# Shaping an antibody interface against yeast SYT1

The site on SYT1, an Arf guanine nucleotide exchange factor from Saccharomyces cerevisiae, mixes oily helical surfaces with charged and polar side chains. An antibody Fv must cover the former while finding partners for any polar groups it shields from water. All structures here, and all verdicts on whether binding rises, falls or holds, are computed rather than measured.

Target: SRRSSSIVNALSSFVNLRSSSLSSSRQQHLQQQQQLQQKLDVSLEDLPPVPAPEFSDSCKDFLIKLAPYGKFIGIILTEKDDEFKKNCLNYLLTNCFEFKNDPLDIALRKLLMFLELPKETQQIDRLIMAFSFAYYKAQKSYSKKKGIECPWSNADQVYFIAFSLLMLHTDYFNPNNKSKMTKHDFVDLVHNDKYSGGNEIPMAVLTYFYENVTAK

Starting antibody: VH: EVQLVQSGAEVKKPGASVKVSCKASGRTFKGYWIHWVRQAPGQGLEWIGGINPSYGTTKYRQKFQGRVTMTADTSTSTVYMELSSLRSEDTAVYYCARETHPVFSGTSPYGMDVWGQGTLVTVSS VL: DVQVTQSPSSLSASVGDRVTITCRSSQSLLYEVGYTYLSWYLHKPGKAPQLLIYEVSNRFSGVPDRFSGSGSGTDFTLTISSLQPEDFATYYCMQSRQLPYTFGQGTKVEIK

Folding the sequences together gives this model.
């Protein structure tokens, strides 16, 4: 009953990294970390009650208090519409992840490899929006440092493409889906968007994303 | 151009059920939440619930919880709203509407850009 | 639930008149990434509702310049600068910050 959300089920396999994108030693390390996490198969409900933030806590102070919760930190920080927890999530994603050299699809896989995807759709949305903001800032800062134009217009554009990549993966690899999204369908979805700037994304970039997401 | 086309008017007796369909034309069905909104005679607009057809995720207004079921058939680009245990106050025009922008949560600042033509459901003794 | 209240409930106006409709929410509609989750709709009998304004002040595609939206936080206004014959309809504001979506009670704009 707690697993009735199909969005969580549909997204659960996205975190797997393709073996062709990693060296053998890095792949072995990742497999060992995943295996260790499974051996520690602990639900959030089995852990001590999550501490409340104290008045004097910085984001860093509170994140240190959350360290024992590991992969559940994303779930904890998105549980409610809470400005302090939102700031802590932004701090985590900005300071504990490296996104500047990553294409969006790889950055998204890194995020979900280390943070468990929440089950509730509004929590998923808060997590992916926070990720999109952090990714956009990293890309903008890196582009400025290198003296080049940032390829992204804003965080909403990043969010829309991140959503589209996750939806494409779910659609393409769903065995019950007889009418899978083609490259043309995916391009049309993104280029018909007039609100978040999806129509500004070059065809070559969308082709790259489609091929990488649908490869297995 | 995206259009939402709904099934025709229904006349029902109290206690019965009604199932209204909403078929999307075009390719932009996937990823978008489809909401259901009704208007009873002399009344304003009332949100009933929504569904994301790609994931099957549903959200219902509390007053309809237990009486409403929303489903989707992605192969035909059709969503359905079934309302059971009908009462006379359920007499209304029922609309499906698409969220303007794809989102996980079913909420966005962009409103609902595409609406079906409406389906009159009359519940009378 | 977020409550949304419109004022007035109805008004009579002539072609060419300036019309102002207000909308107040029970809590701030400011939310993710600094957006305010308020939209306006036009509804004529026998027709589906039509999106006019999203995110407070942005006109939807094809909506004439005479329609404008303003406001912030909890207080919002729809203005029709010079009413046209096709503008006689019922107008609704809607909050989309959280589910359930809630609409104002509507403002019926009638021919004087």
């Amino acid at each position: 009953s707690r697993r009735s959300s199909s969005i969580v089920n549909a997204l659960s396999s996205f975190v797997n990294l393709r073996s062709s994108s990693l060296s053998s030693s890095r792949q072995q390390h990742l497999q060992q970390q995943q295996q260790l996490q499974q051996k520690l198969d602990v639900s959030l409900e089995d852990l001590p009650p999550v501490p409340a933030p104290e008045f004097s806590d910085s984001c860093k102070d509170f994140l240190i208090k959350l360290a024992p919760y590991g992969k559940f930190i994303g779930i904890i920080l998105t549980e409610k519409d809470d400005e302090f927890k939102k700031n802590c999530l932004n701090y985590l994603l900005t300071n504990c992840f490296e996104f500047k050299n990553d294409p969006l699809d790889i950055a998204l896989r890194k995020l979900l490899m280390f943070l468990e995807l929440p089950k509730e759709t509004q929590q998923i949305d808060r997590l992916i929006m926070a990720f999109s903001f952090a990714y956009y800032k990293a890309q903008k800062s890196y582009s400025k440092k290198k003296g080049i134009e940032c390829p992204w217009s804003n965080a909403d554009q990043v969010y829309f493409i991140a959503f589209s990549l996750l939806m494409l993966h779910t659609d393409y690899f769903n065995p019950n889906n007889k009418s899978k999204m083609t490259k043309h369908d995916f391009v049309d979805l993104v280029h018909n968007d007039k609100y978040s700037g999806g129509n500004e994304i070059p065809m070559a970039v969308l082709t790259y994303f489609y091929e990488n997401v649908t490869a297995k | 151009e995206v259009q939402l086309v709904q099934s025709g008017a229904e006349v029902k007796k109290p206690g019965a059920s009604v199932k209204v369909s909403c078929k999307a034309s075009g390719r932009t069905f996937k990823g978008y939440w489809i909401h259901w909104v009704r208007q009873a005679p002399g009344q304003g607009l009332e949100w009933i619930g929504g569904i994301n057809p790609s994931y099957g995720t549903t959200k219902y207004r509390q007053k309809f919880q237990g009486r409403v079921t929303m489903t989707a058939d992605t192969s035909t680009s059709t969503v359905y709203m079934e309302l059971s245990s009908l009462r006379s106050e359920d007499t209304a025009v029922y609309y499906c509407a698409r969220e303007t922008h794809p989102v996980f949560s079913g909420t966005s600042p962009y409103g609902m850009d595409v609406w079906g033509q409406g389906t009159l459901v009359t519940v009378s003794s | 639930d977020v409550q949304v209240t419109q004022s007035p409930s109805s008004l009579s106006a002539s072609v060419g008149d300036r019309v102002t409709i207000t909308c107040r929410s029970s809590q701030s509609l400011l939310y993710e990434v600094g957006y305010t989750y308020l939209s306006w709709y036009l509804h004529k009998p026998g027709k589906a509702p039509q999106l006019l304004i999203y995110e407070v002040s942005n006109r939807f595609s094809g909506v004439p310049d005479r329609f404008s939206g303003s406001g912030s936080g909890t207080d919002f206004t729809l203005t029709i600068s010079s009413l046209q014959p096709e503008d006689f309809a019922t107008y609704y504001c809607m909050q989309s910050r959280q589910l359930p979506y809630t609409f104002g009670q509507g403002t019926k704009v009638e021919i004087k």

Numbering is sequential along each chain. Each candidate is built on and compared with the template, the best design so far.

## 1. Heavy-chain K30->H / light-chain V33->Y

Heavy-chain K30 forms a salt bridge with target D171, touches M181 and hydrogen-bonds to the S179 backbone, while light-chain V33 rests on target M129. What happens when both become aromatic?

Prediction: The pair is predicted to be tolerated, and the template stays. H30 only grazes the target, while Y33 touches target M129 and F133 and hydrogen-bonds to N90 and the A130 backbone. A loss and a gain may cancel, but neither swap is tested alone.

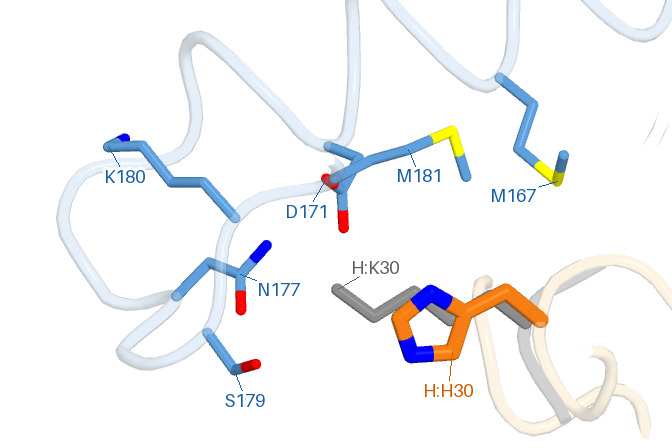
Heavy-chain K30->H near target D171, S179 and M181, with the old side chain gray, the new one orange and target residues blue. The close-ups each come from a single predicted structure, whose polar contacts are dashed; some don't hold up in repeat predictions, and the text doesn't count them.

## 2. Heavy-chain P102->M / light-chain V33->H

Heavy-chain P102, in CDR-H3, lies against target F160 and F163, and light-chain V33, in CDR-L1, against target M129. How do methionine and histidine compare?

Prediction: This candidate comes out far ahead in the prediction and becomes the template. M102 keeps both phenylalanine contacts and adds target S164, M167 and L189, while H33 adds target F133. Flexible methionine plausibly fills the hydrophobic patch better, although the credit cannot be divided between the swaps.

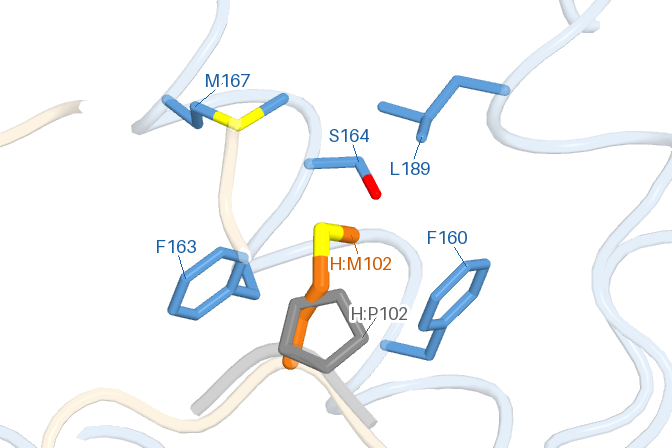
Heavy-chain P102->M with target F160, F163, S164, M167 and L189.

## 3. Heavy-chain Y55->S

In CDR-H2, Y55 leans on target I7 and T170 and hydrogen-bonds to the M167 backbone. What follows from keeping a hydroxyl without the ring?

Prediction: The swap is predicted to impair binding severely and is dropped. S55 makes no lasting target contact, and heavy-chain M102 loses target M167. Serine is probably too short to span the gap.

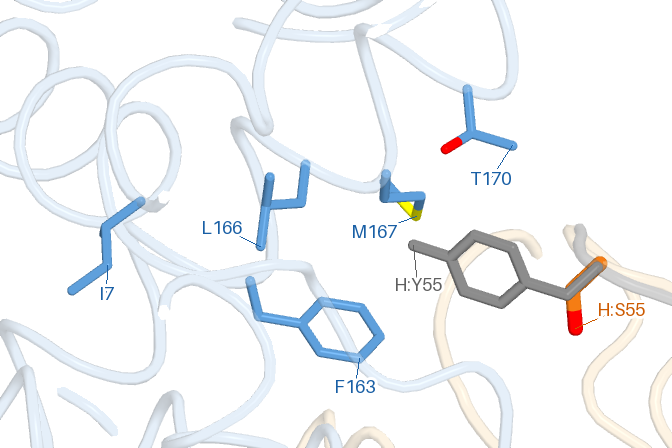
Heavy-chain Y55->S with target I7, M167 and T170.

## 4. Heavy-chain K59->N

K59, also in CDR-H2, forms a salt bridge with target E120. How does a shorter, neutral amide fare?

Prediction: Binding is predicted to diminish, so lysine stays. N59 merely brushes target T121, suggesting that the lost charge pair matters.

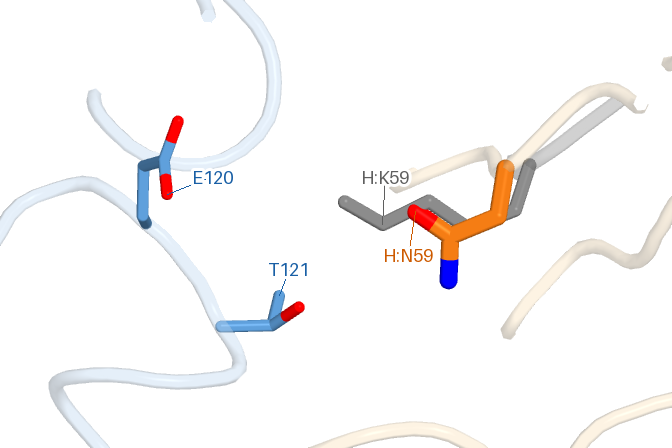
Heavy-chain K59->N beside target E120 and T121.

## 5. Heavy-chain Y55->W

The template's Y55 meets target I7, T170 and the M167 backbone. What does a larger ring system do?

Prediction: It is predicted to improve binding slightly and is carried forward. W55 lies against target I7, F163, M167 and T170. Together with the serine result, this suggests that the position rewards a broad aromatic surface.

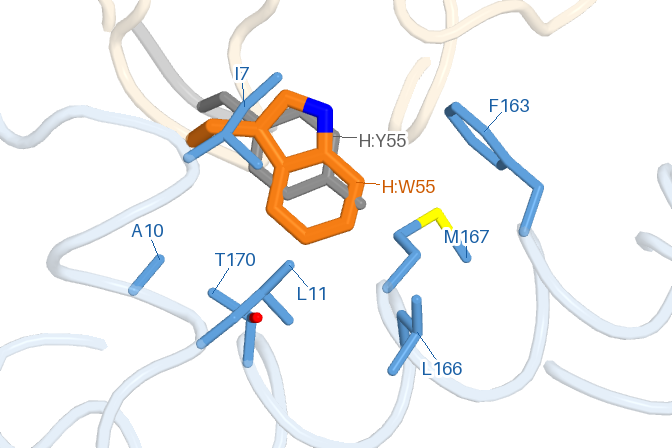
Heavy-chain Y55->W among target I7, F163, M167 and T170.

## 6. Heavy-chain F104->W

F104, in CDR-H3, nestles among target I7, I124, D125, I128, Y159 and F163. How does this pocket respond to tryptophan?

Prediction: The candidate comes out behind in the prediction and is set aside. W104 reaches target L11 and L166 but loses I128, and the bridge from heavy-chain K59 to target E120 disappears. The extra bulk may shift how the antibody sits.

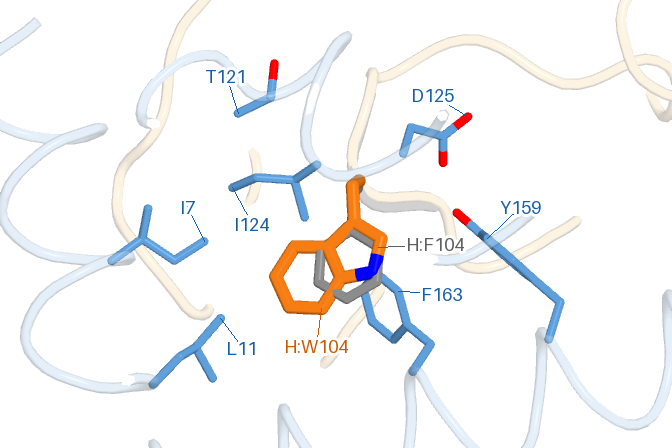
Heavy-chain F104->W among target I7, L11, I124, Y159 and F163.

## 7. Heavy-chain V103->T

V103 only skims target D125, Y159 and F163. What comes of a similarly shaped side chain bearing a hydroxyl?

Prediction: The swap is predicted to be advantageous and joins the template. T103 touches the target just as lightly, so its own contacts do not explain the gain. The effect may be indirect: heavy-chain W55 gains a hydrogen bond to target T170, and the backbone of heavy-chain S105 gains one to target D125.

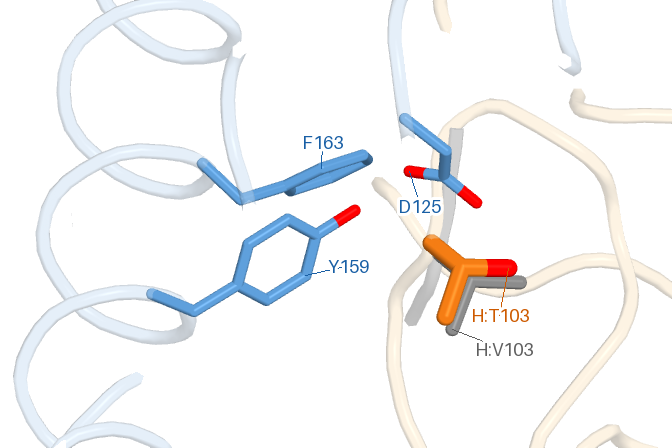
Heavy-chain V103->T near target D125, Y159 and F163.

## 8. Heavy-chain H101->R

H101, in CDR-H3, rests on target Y195 and S196 and hydrogen-bonds to the latter. What does a long, positive arginine change?

Prediction: Predicted binding is about the same, and histidine stays. R101 keeps the hydrogen bond, forms a salt bridge with target D156 and touches Y159 and F160. Light-chain Y35 loses its hydrogen bond to target D156, so the aspartate may simply trade partners.

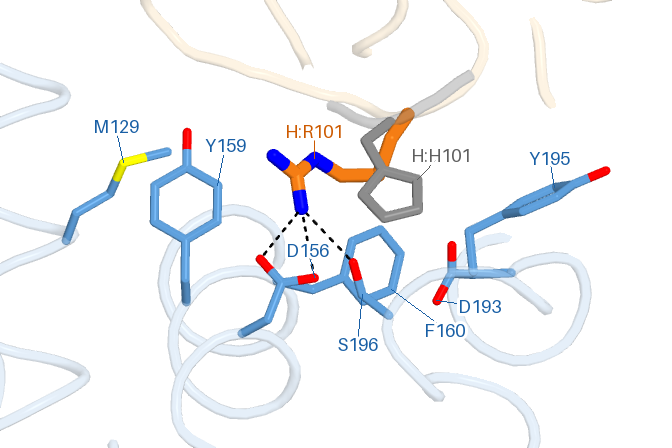
Heavy-chain H101->R with target D156, Y159, F160, Y195 and S196.

## 9. Heavy-chain H101->Q

What if neutral glutamine takes the place of H101 against target Y195 and S196?

Prediction: The swap is predicted to be tolerated but is not adopted. Q101 retains the hydrogen bond to target S196 without the packing, which suggests that the histidine ring is dispensable.

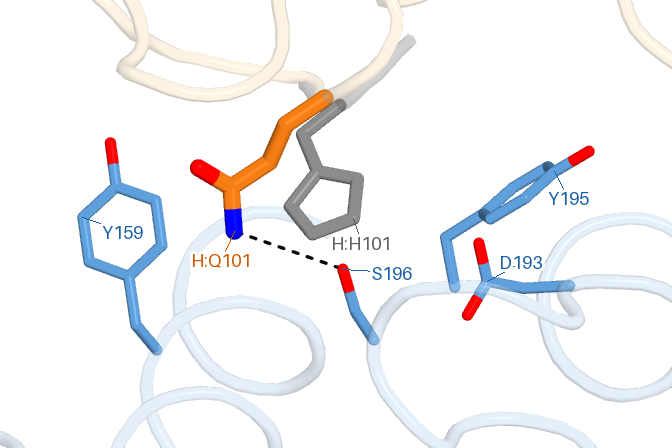
Heavy-chain H101->Q near target Y195 and S196.

## 10. Heavy-chain R27->N

In the template, R27 of CDR-H1 makes only glancing contact with target D188 and N192. How does asparagine compare?

Prediction: The candidate comes out level in the prediction, leaving the template unchanged. N27 hydrogen-bonds to target D185 and D188, perhaps just replacing bonds that these groups would make with water.

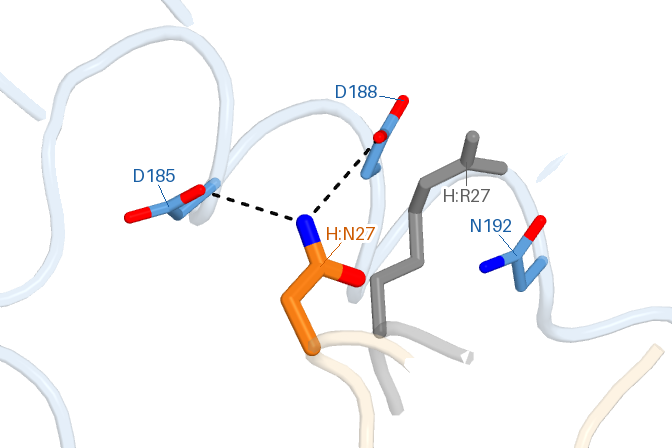
Heavy-chain R27->N near target D185, D188 and N192.

## 11. Heavy-chain H101->K

H101 still sits against target Y195 and S196. What is the effect of a slender, positive lysine?

Prediction: Lysine is predicted to boost binding slightly and enters the template. K101 keeps the contact with target Y195 and the bond to S196, while light-chain H33 gains a hydrogen bond to target D156. Charge alone seems an unlikely cause, since arginine brings no gain, and the contacts leave the small advantage unexplained.

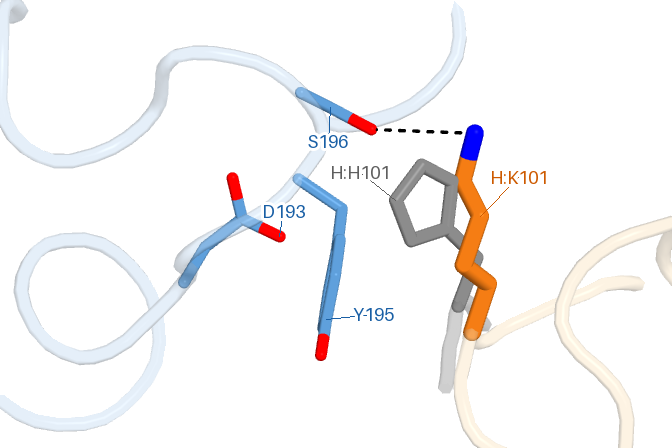
Heavy-chain H101->K beside target D193, Y195 and S196.

## 12. Light-chain Y31->D

Y31, in CDR-L1, touches target D81 and hydrogen-bonds to R126. What happens with a short acidic side chain?

Prediction: Binding is predicted to hold roughly steady, and tyrosine remains. D31 has no persistent target contact, so the tyrosine may contribute little, or a new salt bridge from heavy-chain K101 to target D156 may compensate.

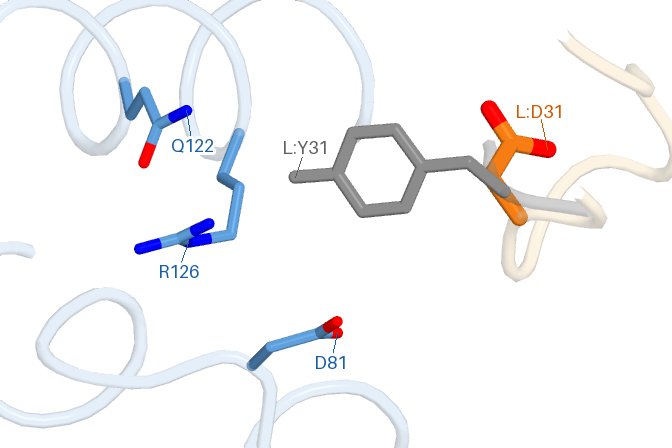
Light-chain Y31->D near target D81, Q122 and R126.

## 13. Heavy-chain F104->Y

F104 now contacts target I7, I124, I128, Y159, F163 and L166, with backbone hydrogen bonds to D125 and Y159. What does adding a hydroxyl do?

Prediction: The swap is predicted to be highly damaging and is discarded. Y104 reaches target L11 but loses L166 and Y159. Burying a hydroxyl among oily residues is probably costly, and, as with tryptophan, the pocket seems to resist extra bulk.

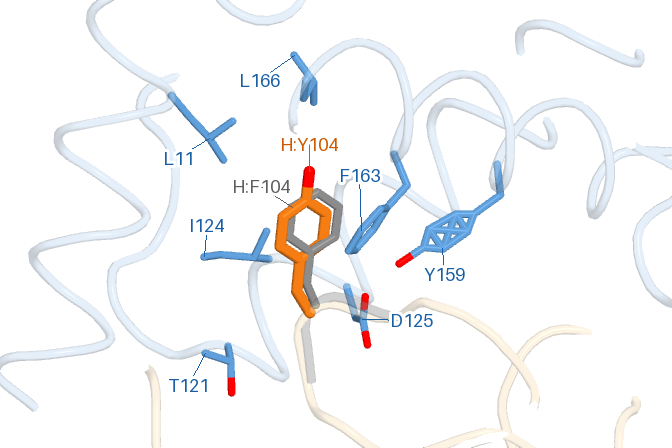
Heavy-chain F104->Y among target L11, I124, Y159, F163 and L166.

## 14. Light-chain Y54->V

Framework residue Y54 lies against target Y195. How does a small, branched valine fare?

Prediction: It is predicted to be tolerated, and the template stands. V54 loses contact with the target, but heavy-chain residues also cover target Y195, which may make this ring redundant.

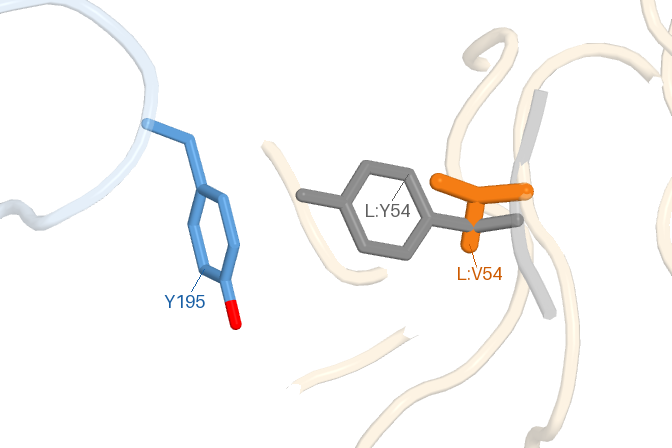
Light-chain Y54->V beside target Y195.

## What this target wants

Candidate 11 is the best overall and comes out far ahead of the start in the prediction, with a confidently modelled interface. It carries heavy-chain Y55->W / H101->K / P102->M / V103->T and light-chain V33->H.

Final antibody: VH: EVQLVQSGAEVKKPGASVKVSCKASGRTFKGYWIHWVRQAPGQGLEWIGGINPSWGTTKYRQKFQGRVTMTADTSTSTVYMELSSLRSEDTAVYYCARETKMTFSGTSPYGMDVWGQGTLVTVSS VL: DVQVTQSPSSLSASVGDRVTITCRSSQSLLYEHGYTYLSWYLHKPGKAPQLLIYEVSNRFSGVPDRFSGSGSGTDFTLTISSLQPEDFATYYCMQSRQLPYTFGQGTKVEIK

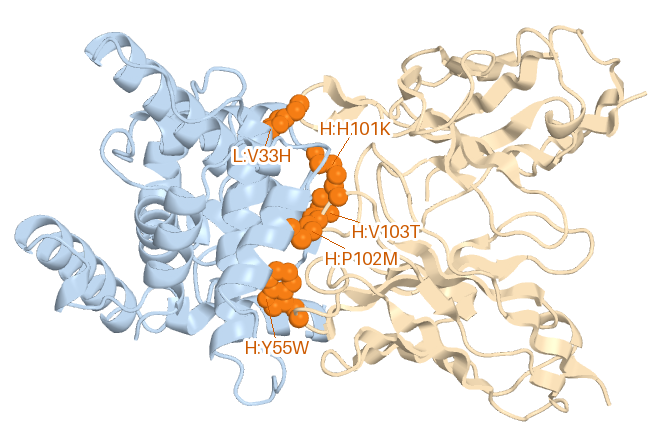
The final complex, with the target pale blue, the antibody pale orange and side chains that differ from the start as orange spheres.

The predictions favor a hydrophobic core around target F163, built from heavy-chain F104 and a large aromatic at heavy-chain 55. Heavy-chain M102 extends that core, though its benefit is seen only together with light-chain H33. Around the core, they favor heavy-chain K59 opposite target E120, heavy-chain T103 and, narrowly, lysine at heavy-chain 101, where every variant hydrogen-bonds to target S196.

Heavy-chain 27 and light-chain 31 and 54 appear more forgiving. On the heavy chain, the predictions argue against cutting position 55 down to a small polar residue, giving up the salt bridge at 59, or adding bulk or a hydroxyl at 104.